# Designing a minibinder against Stage V sporulation protein S

The target is Stage V sporulation protein S from Candidatus Desantisbacteria.

Target sequence: MEILKVASKSEAKSVANALLAIFQKGEQEIEMHMIGAGAVNESVKAVIIARGALVTQGRDIKITPSFMDIEIDGVKKTGIRMKVSA

Starting binder sequence: SDRELAKRLVRKLVEIAREIVEEGRFDDKRLWNRLMDTYSYAEELAEGLPPEEAKPFEKALKHVFAFAKARGNPKAARRIFEEILRAAEGVQ

Predicted starting complex, target first:
């Protein structure tokens, strides 16, 4: 499963294009990883943009969000994981 | 403290970026993913600091993000790595 790390400074349109490219390769699921509210906001926007492109092809996007724990330099941090299915 | 943790994370970002550039590991997805996780946490911590304390972190982190965007261009990535090194000195 492809993993896409999204930052708060990421542009939603660019992330959407990355999502679409992965789905065009035939992948049915991708996992988006976000730390911080800005990253979550850009990720949701990116999914909305990508969904708009896929709807014209008779496809839809579903998301399954969950918490993820990561360890960075010995410190645990909780982020958000979003499984994106098309 | 959040400031001290942010300083540790900037040092870690330098370490990861150095491993990519100096060891020529531009195709190692794990290193780039670790860079992005570390960057995002450091950015969140810096946002929580008083503005005058946050500025050196914001400068260093701007170059780290540019480095990440240069992932497919080793020549540009090497040049930006030098900017990271200089900006990171202002954080320590």
């Amino acid at each position: 499963m492809e993993i896409l790390k999204v930052a708060s400074k990421s542009e939603a349109k660019s992330v959407a294009n990355a999502l679409l490219a992965i789905f065009q390769k035939g992948e049915q699921e991708i996992e988006m990883h976000m730390i911080g509210a800005g990253a979550v906001n850009e990720s949701v926007k990116a999914v909305i943009i990508a969904r708009g492109a896929l709807v014209t092809q008779g496809r839809d996007i579903k998301i399954t969000p969950s918490f993820m724990d990561i360890e960075i330099d010995g410190v645990k941090k909780t982020g958000i994981r979003m499984k994106v299915s098309a | 403290s959040d400031r001290e943790l942010a300083k540790r994370l900037v040092r870690k970002l330098v370490e990861i970026a150095r491993e990519i550039v100096e060891e020529g590991r531009f195709d190692d997805k794990r290193l780039w993913n670790r860079l992005m996780d570390t960057y995002s946490y450091a950015e969140e911590l810096a946002e929580g600091l008083p503005p005058e304390e946050a500025k050196p972190f914001e400068k260093a982190l701007k170059h780290v993000f540019a480095f990440a965007k240069a992932r497919g261009n080793p020549k540009a990535a090497r040049r930006i790595f030098e900017e990271i090194l200089r900006a990171a000195e202002g954080v320590q």

All structures and outcomes here come from computation, and none has been measured in an experiment.

## Variant 1

Does L5->N/R8->L/Y39->N/E44->I make the starting binder stick better to the target?

Prediction: No, binding is expected to be far worse.

The starting binder has salt bridges from R8 to target D73 and from E44 to target K77, while its L5 and Y39 rest against target V75 and A7. These swaps remove both charges and replace both packing groups with a small polar amide. No reliable complex emerges, so the blame cannot be divided. The starting design remains the current lead.

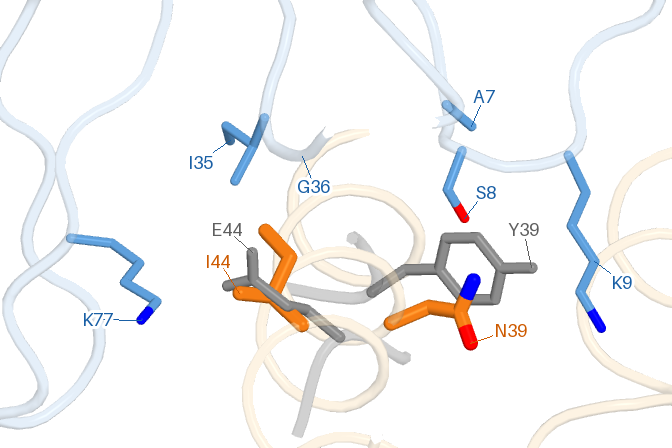
Binder swaps E44->I/Y39->N near target A7 and K77, with old side chains gray, new ones orange and target residues blue. The close-ups each come from a single predicted structure, whose polar contacts are dashed; the text follows the consensus of the predictions, so the two can differ.

## Variant 2

Is L5->F/N33->D/Y39->L/F65->Y an upgrade or a downgrade for binding?

Prediction: A downgrade.

Binder positions 5, 33 and 39 keep their target partners, V75, K5 and A7. Binder Y65 leaves target A7, lies against K9 and S10, and hydrogen-bonds to the E11 backbone. Binder E43 gains contact with target S8, but binder R8 loses its hydrogen bond to the backbone of target D73. New contacts need not add up to a better design.

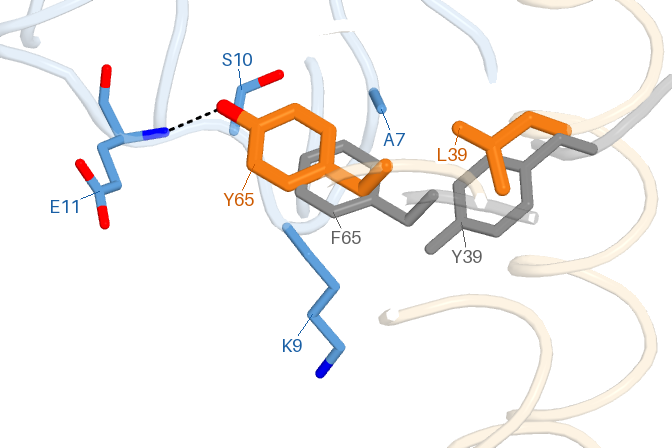
Binder swaps F65->Y/Y39->L beside target A7, K9, S10 and E11.

## Variant 3

If the current lead acquires Y39->Q/E44->P, which way does binding move?

Prediction: Steeply downward, most likely.

The binder gives up the ring that meets target A7 and the charge that pairs with target K77, and it can no longer be placed with confidence. Proline lacks a backbone amide hydrogen and may also distort helix 2, which carries most of the binder's contacts.

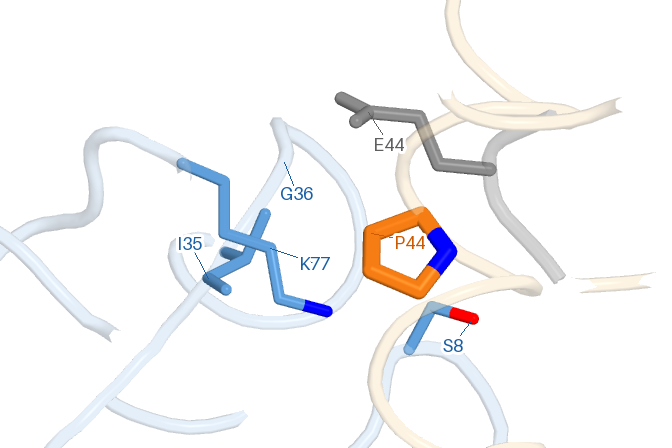
Binder swap E44->P with target S8, I35, G36 and K77.

## Variant 4

Is Y39->L/K69->D worth making?

Prediction: Probably not; binding is expected to fall.

Binder L39 fails to hold the tyrosine's contact with target A7, and binder position 69 has no stable partner before or after. Nearby, binder E43 slips off target K9, although binder E43 and E47 gain hydrogen bonds to target S8. Leucine may be too small to replace the ring, but the charge reversal could also contribute.

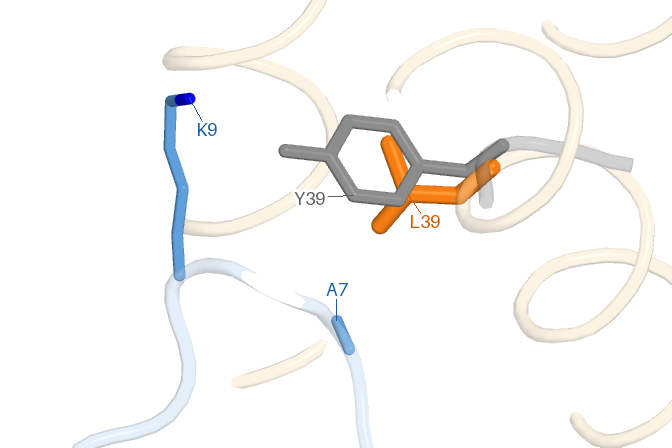
Binder swap Y39->L near target A7 and K9.

## Variant 5

How would you rate R8->Y/M36->Q for binding?

Prediction: Harmful, most likely.

Binder R8 holds target D73 through both a salt bridge and a backbone hydrogen bond. Tyrosine still hydrogen-bonds to that aspartate but offers no charge. Binder Q36, like the less polar methionine, leans on target K5. Binder K12 takes up a salt bridge to target D73, yet this and other new contacts apparently fail to compensate.

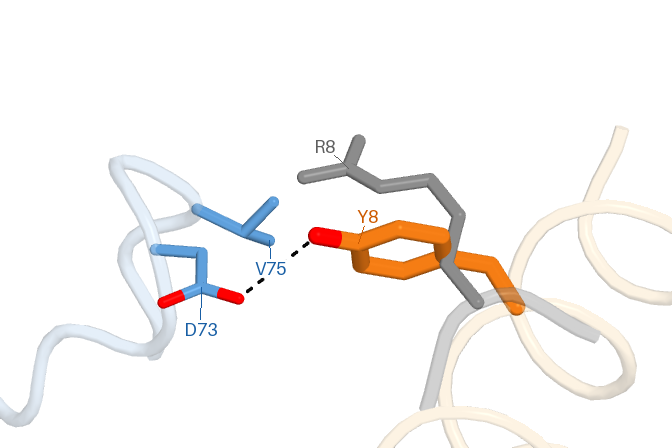
Binder swap R8->Y beside target D73 and V75.

## Variant 6

Would D37->P/E43->L help the binder hold the target?

Prediction: No, modelled binding gets much worse.

Binder D37 pairs with the charge of target K5 and also touches I70, while binder E43 hydrogen-bonds to target S8 and lies along K9. Neither replacement can make those polar interactions, and proline probably strains helix 2. No convincing bound arrangement is found.

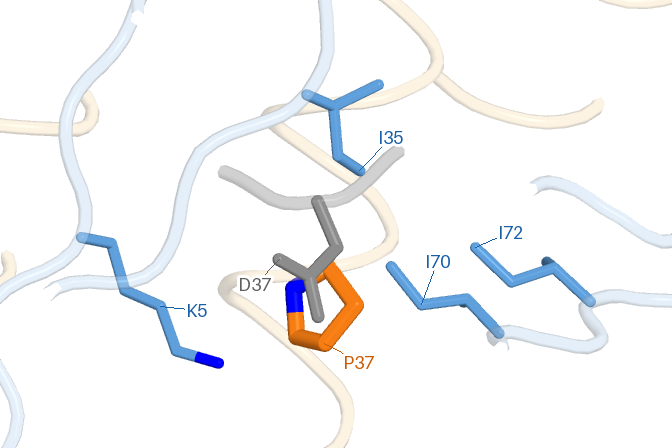
Binder swap D37->P among target K5, I35, I70 and I72.

## Variant 7

Upgrade or downgrade: where does Y39->K/E43->D fall?

Prediction: A large downgrade.

Binder Y39 and E43 cover the target loop from A7 to K9. Lysine would bring a positive charge near target K9, and aspartate shortens the reach toward target S8. Either could hurt, but the modelled complex is too uncertain to show how.

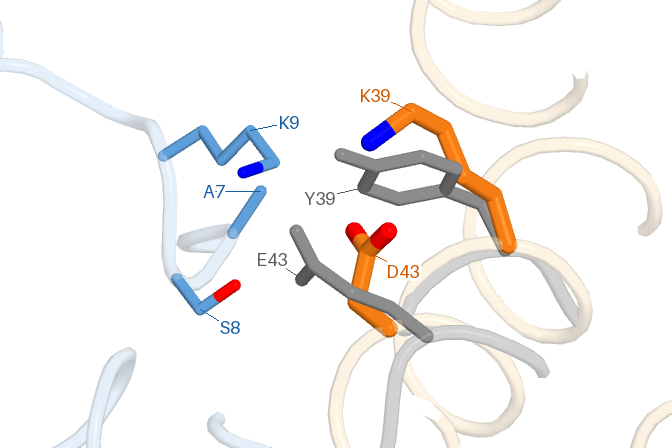
Binder swaps E43->D/Y39->K facing target A7, S8 and K9.

## Variant 8

Suppose the current lead takes on L5->A/Y41->P: where does binding go?

Prediction: Far downward, most likely.

Binder L5 and Y41 cover a patch formed by target I72, V75 and K77. Both replacements offer less surface to bury, and proline again threatens helix 2. The binder finds no dependable position on the target.

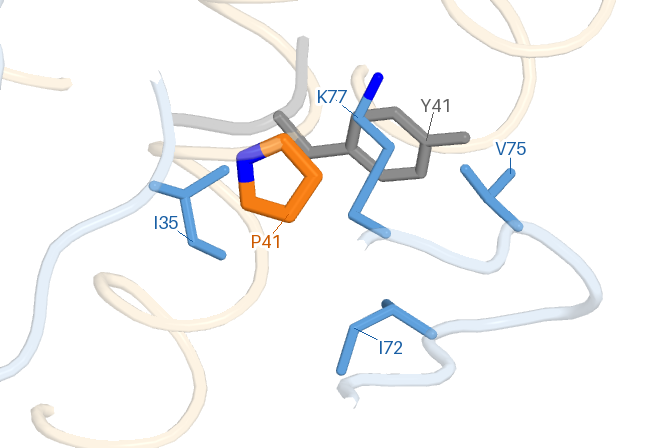
Binder swap Y41->P with target I35, I72, V75 and K77.

## Variant 9

Consider R8->N/L9->I/Y39->K/Y41->D: is it worth it?

Prediction: Probably not; a large loss of binding is expected.

Binder L9 only grazes target I72 and D73, but the other swaps remove the salt bridge to target D73 and the rings against target A7 and I72. Aspartate at binder position 41 would also put a charge beside a nonpolar side chain, which is usually costly. With no trustworthy complex, this remains an inference.

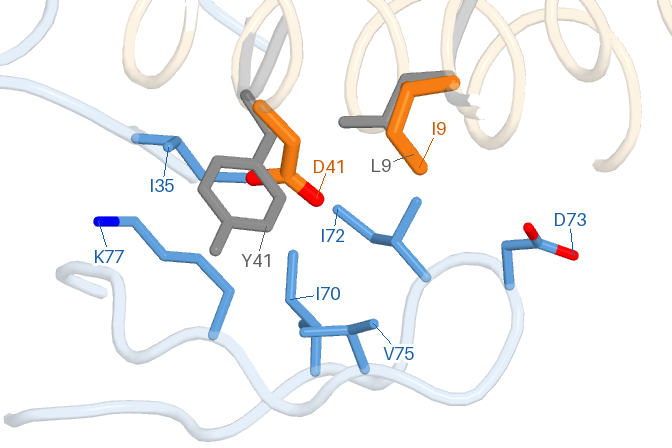
Binder swaps Y41->D/L9->I, overlaid on the current lead's pose, near target I72, D73 and K77.

## Variant 10

What rating does L5->E/K12->Y/N33->F/M36->E deserve?

Prediction: Very harmful to binding, most likely.

In the current lead, L5 meets target V75, K12 brushes target D73, and N33 and M36 both contact target K5. Glutamate near that lysine may look attractive, but two nonpolar contacts become charged and a bulky ring arrives at position 33. Disrupted packing is plausible, though no clear binding mode is available to inspect.

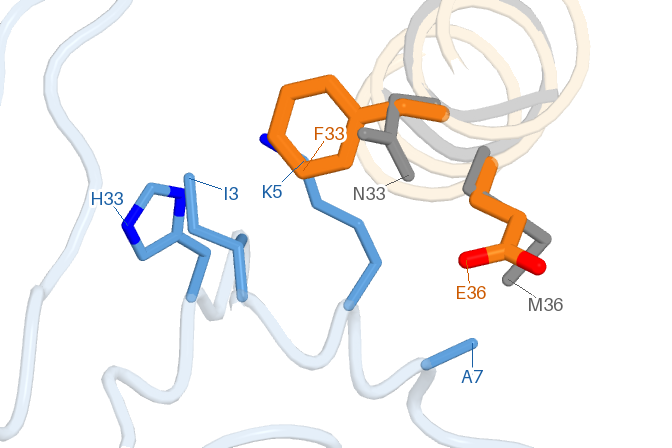
Binder swaps N33->F/M36->E, overlaid on the current lead's pose, near target I3, K5, A7 and H33.

## Variant 11

Does the binder stick better with N33->D/G72->K?

Prediction: Yes, computed binding improves.

Binder D33 sits against target K5 as asparagine does. Its similar shape and negative charge should suit the lysine, although no salt bridge appears. Binder K72, in a loop, makes no lasting target contact, while binder K29 gains a hydrogen bond to the backbone of target I3. Neither swap can claim the gain alone, and both carry forward into the current lead.

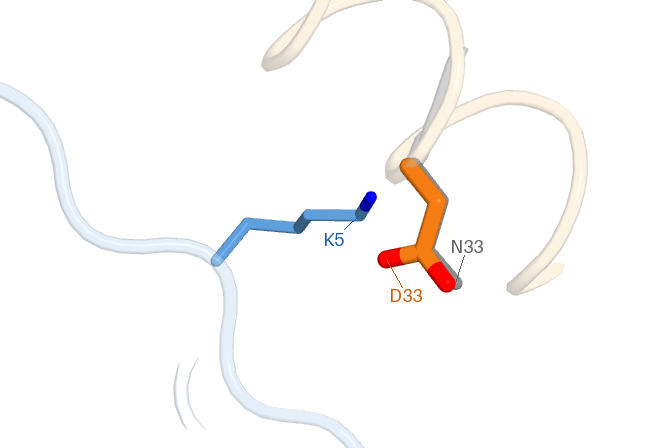
Binder swap N33->D beside target K5.

## Variant 12

Would you call Y39->N/E43->Q/E44->I/F65->Y an upgrade or a downgrade?

Prediction: A severe downgrade for binding.

Binder Y39, E43 and F65 all meet the target's A7 to K9 loop, and all change at once. Isoleucine at position 44 also cannot keep the salt bridge to target K77. Losing a ring and two acids near target lysines may explain why no credible complex forms.

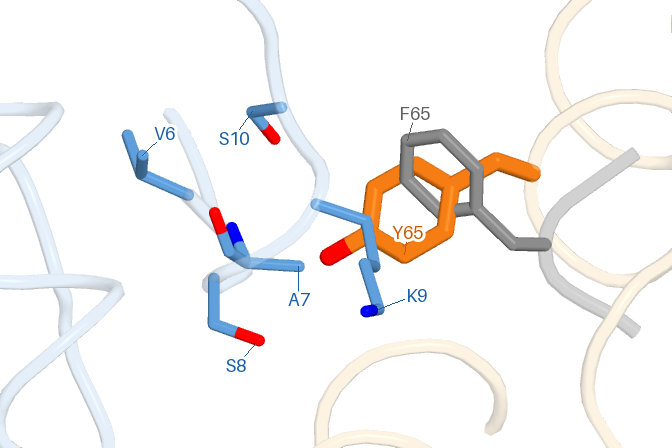
Binder swap F65->Y, overlaid on the current lead's pose, by target V6 through S10.

## Variant 13

With T38->I/K72->Y in the current lead, which direction does binding take?

Prediction: Probably neither; it stays about flat.

Binder I38 touches target I72 just as threonine does, so the extra nonpolar bulk finds no new partner. Binder position 72 has no consistent target contact with either side chain. The current lead is unchanged.

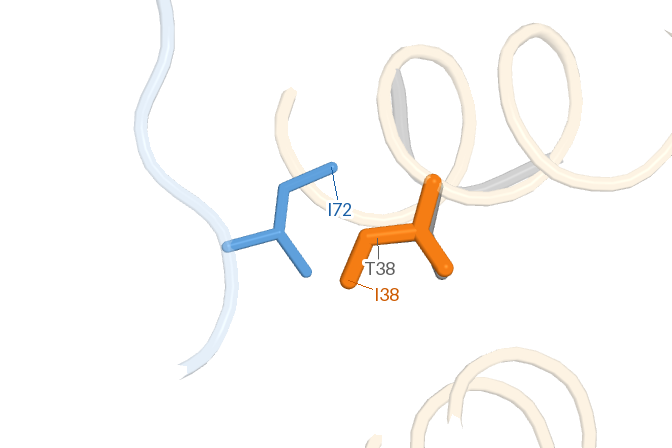
Binder swap T38->I against target I72.

## Variant 14

Would D33->N/Y39->L pay off?

Prediction: Probably not; weaker binding is expected.

Binder N33 still meets target K5, but L39 only skims target A7. Binder K29 loses its hydrogen bond to target I3, and binder E43 leaves target K9 while gaining a bond to the S8 backbone. The lost charge, the lost ring or both may be responsible.

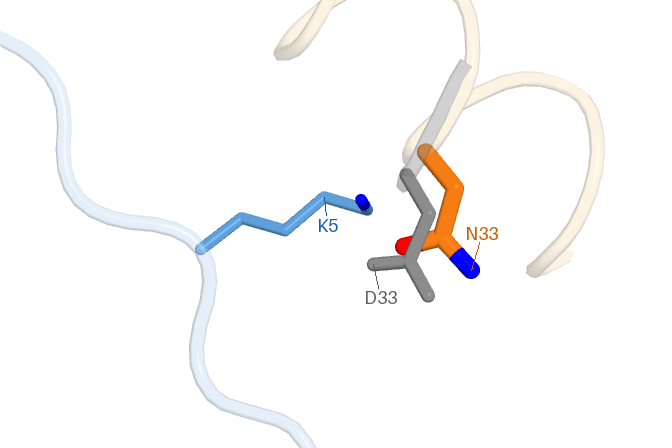
Binder swap D33->N beside target K5.

## Variant 15

How does E43->D/F65->Y rate as a change to binding?

Prediction: Strongly harmful, most likely.

Binder D43 keeps the hydrogen bond to target S8 and even adds a salt bridge to target K9. However, binder Y65 loses target A7, binder M36 comes off target K5, and binder K29 releases target I3. The new charge pair seems a poor trade for losses spread across the interface.

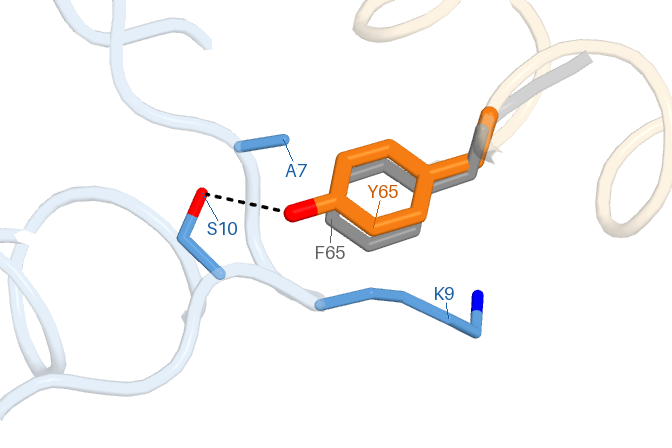
Binder swap F65->Y near target A7, K9 and S10.

## Variant 16

Does R34->E/Y39->W/K72->Y/A77->T give the binder a better grip?

Prediction: Yes, binding is expected to improve.

Binder W39 keeps target A7 and extends to K9, which binder E43 now leaves. Binder D37 also reaches target I72. Tryptophan's broad ring plausibly suits an alanine methyl group and a lysine's hydrocarbon stem. The other three swapped positions make no persistent target contact, but indirect effects cannot be excluded. All four swaps enter the current lead.

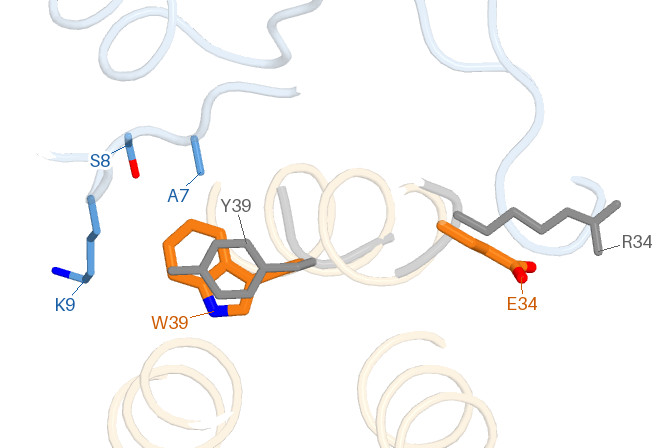
Binder swaps Y39->W/R34->E with target A7, S8 and K9.

## Variant 17

Is W39->L/K59->R a step up or a step down?

Prediction: A long step down in binding.

Where binder W39 spans target A7 and K9, leucine hardly reaches A7. Binder position 59 has no stable partner either way. Despite new contacts elsewhere, binder K29 also loses its bond to target I3. The missing ring is the likelier cause, since every variant with L39 fares worse, though always alongside other swaps. The current lead stands.

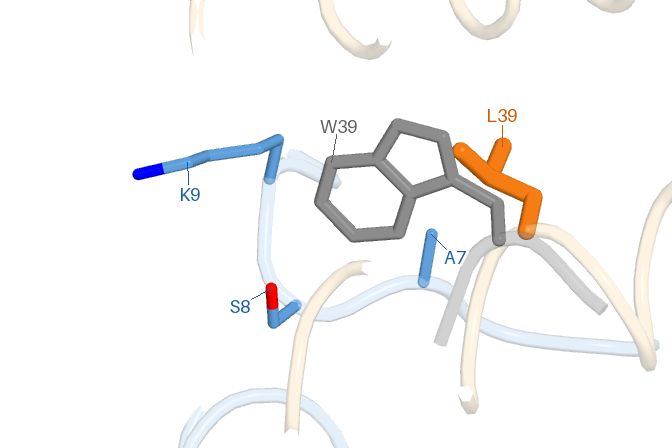
Binder swap W39->L near target A7, S8 and K9.

## What does this target want from a binder?

The best design is variant 16, which differs from the start by N33->D/R34->E/Y39->W/G72->Y/A77->T. It is predicted to bind far better than the start, through a confidently modelled interface.

Final binder sequence: SDRELAKRLVRKLVEIAREIVEEGRFDDKRLWDELMDTWSYAEELAEGLPPEEAKPFEKALKHVFAFAKARYNPKATRRIFEEILRAAEGVQ

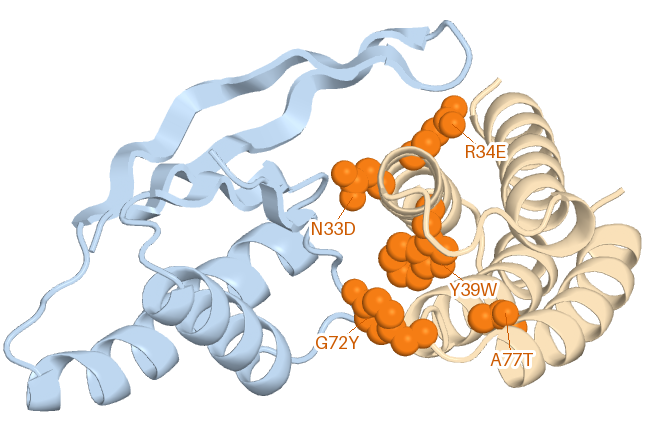
The final complex, with the target pale blue, the binder pale orange and side chains that differ from the start as orange spheres.

The predictions favor aromatic cover for target A7 and K9, supplied by binder W39 and F65. They also favor acids facing target lysines: binder D33 and D37 at K5, supported by the packing of binder M36, and binder E44 at K77. Positive side chains answer the target's acids, with binder R8 at D73 and, in the final model, binder K69 at E11. Binder L5, T38 and Y41 provide uncharged packing over target V75 and I72, while binder K29 donates a hydrogen bond to the backbone of target I3.

Since every variant combines swaps, the warnings describe patterns. The predictions disfavor proline in helix 2, nonaromatic residues at binder position 39, tyrosine at 65, and loss of the charge at 8 or 44. Variants that replace binder L5 or E43 also fare poorly. Overall, they favor an intact helix with complementary charges and a broad ring against the target's loop.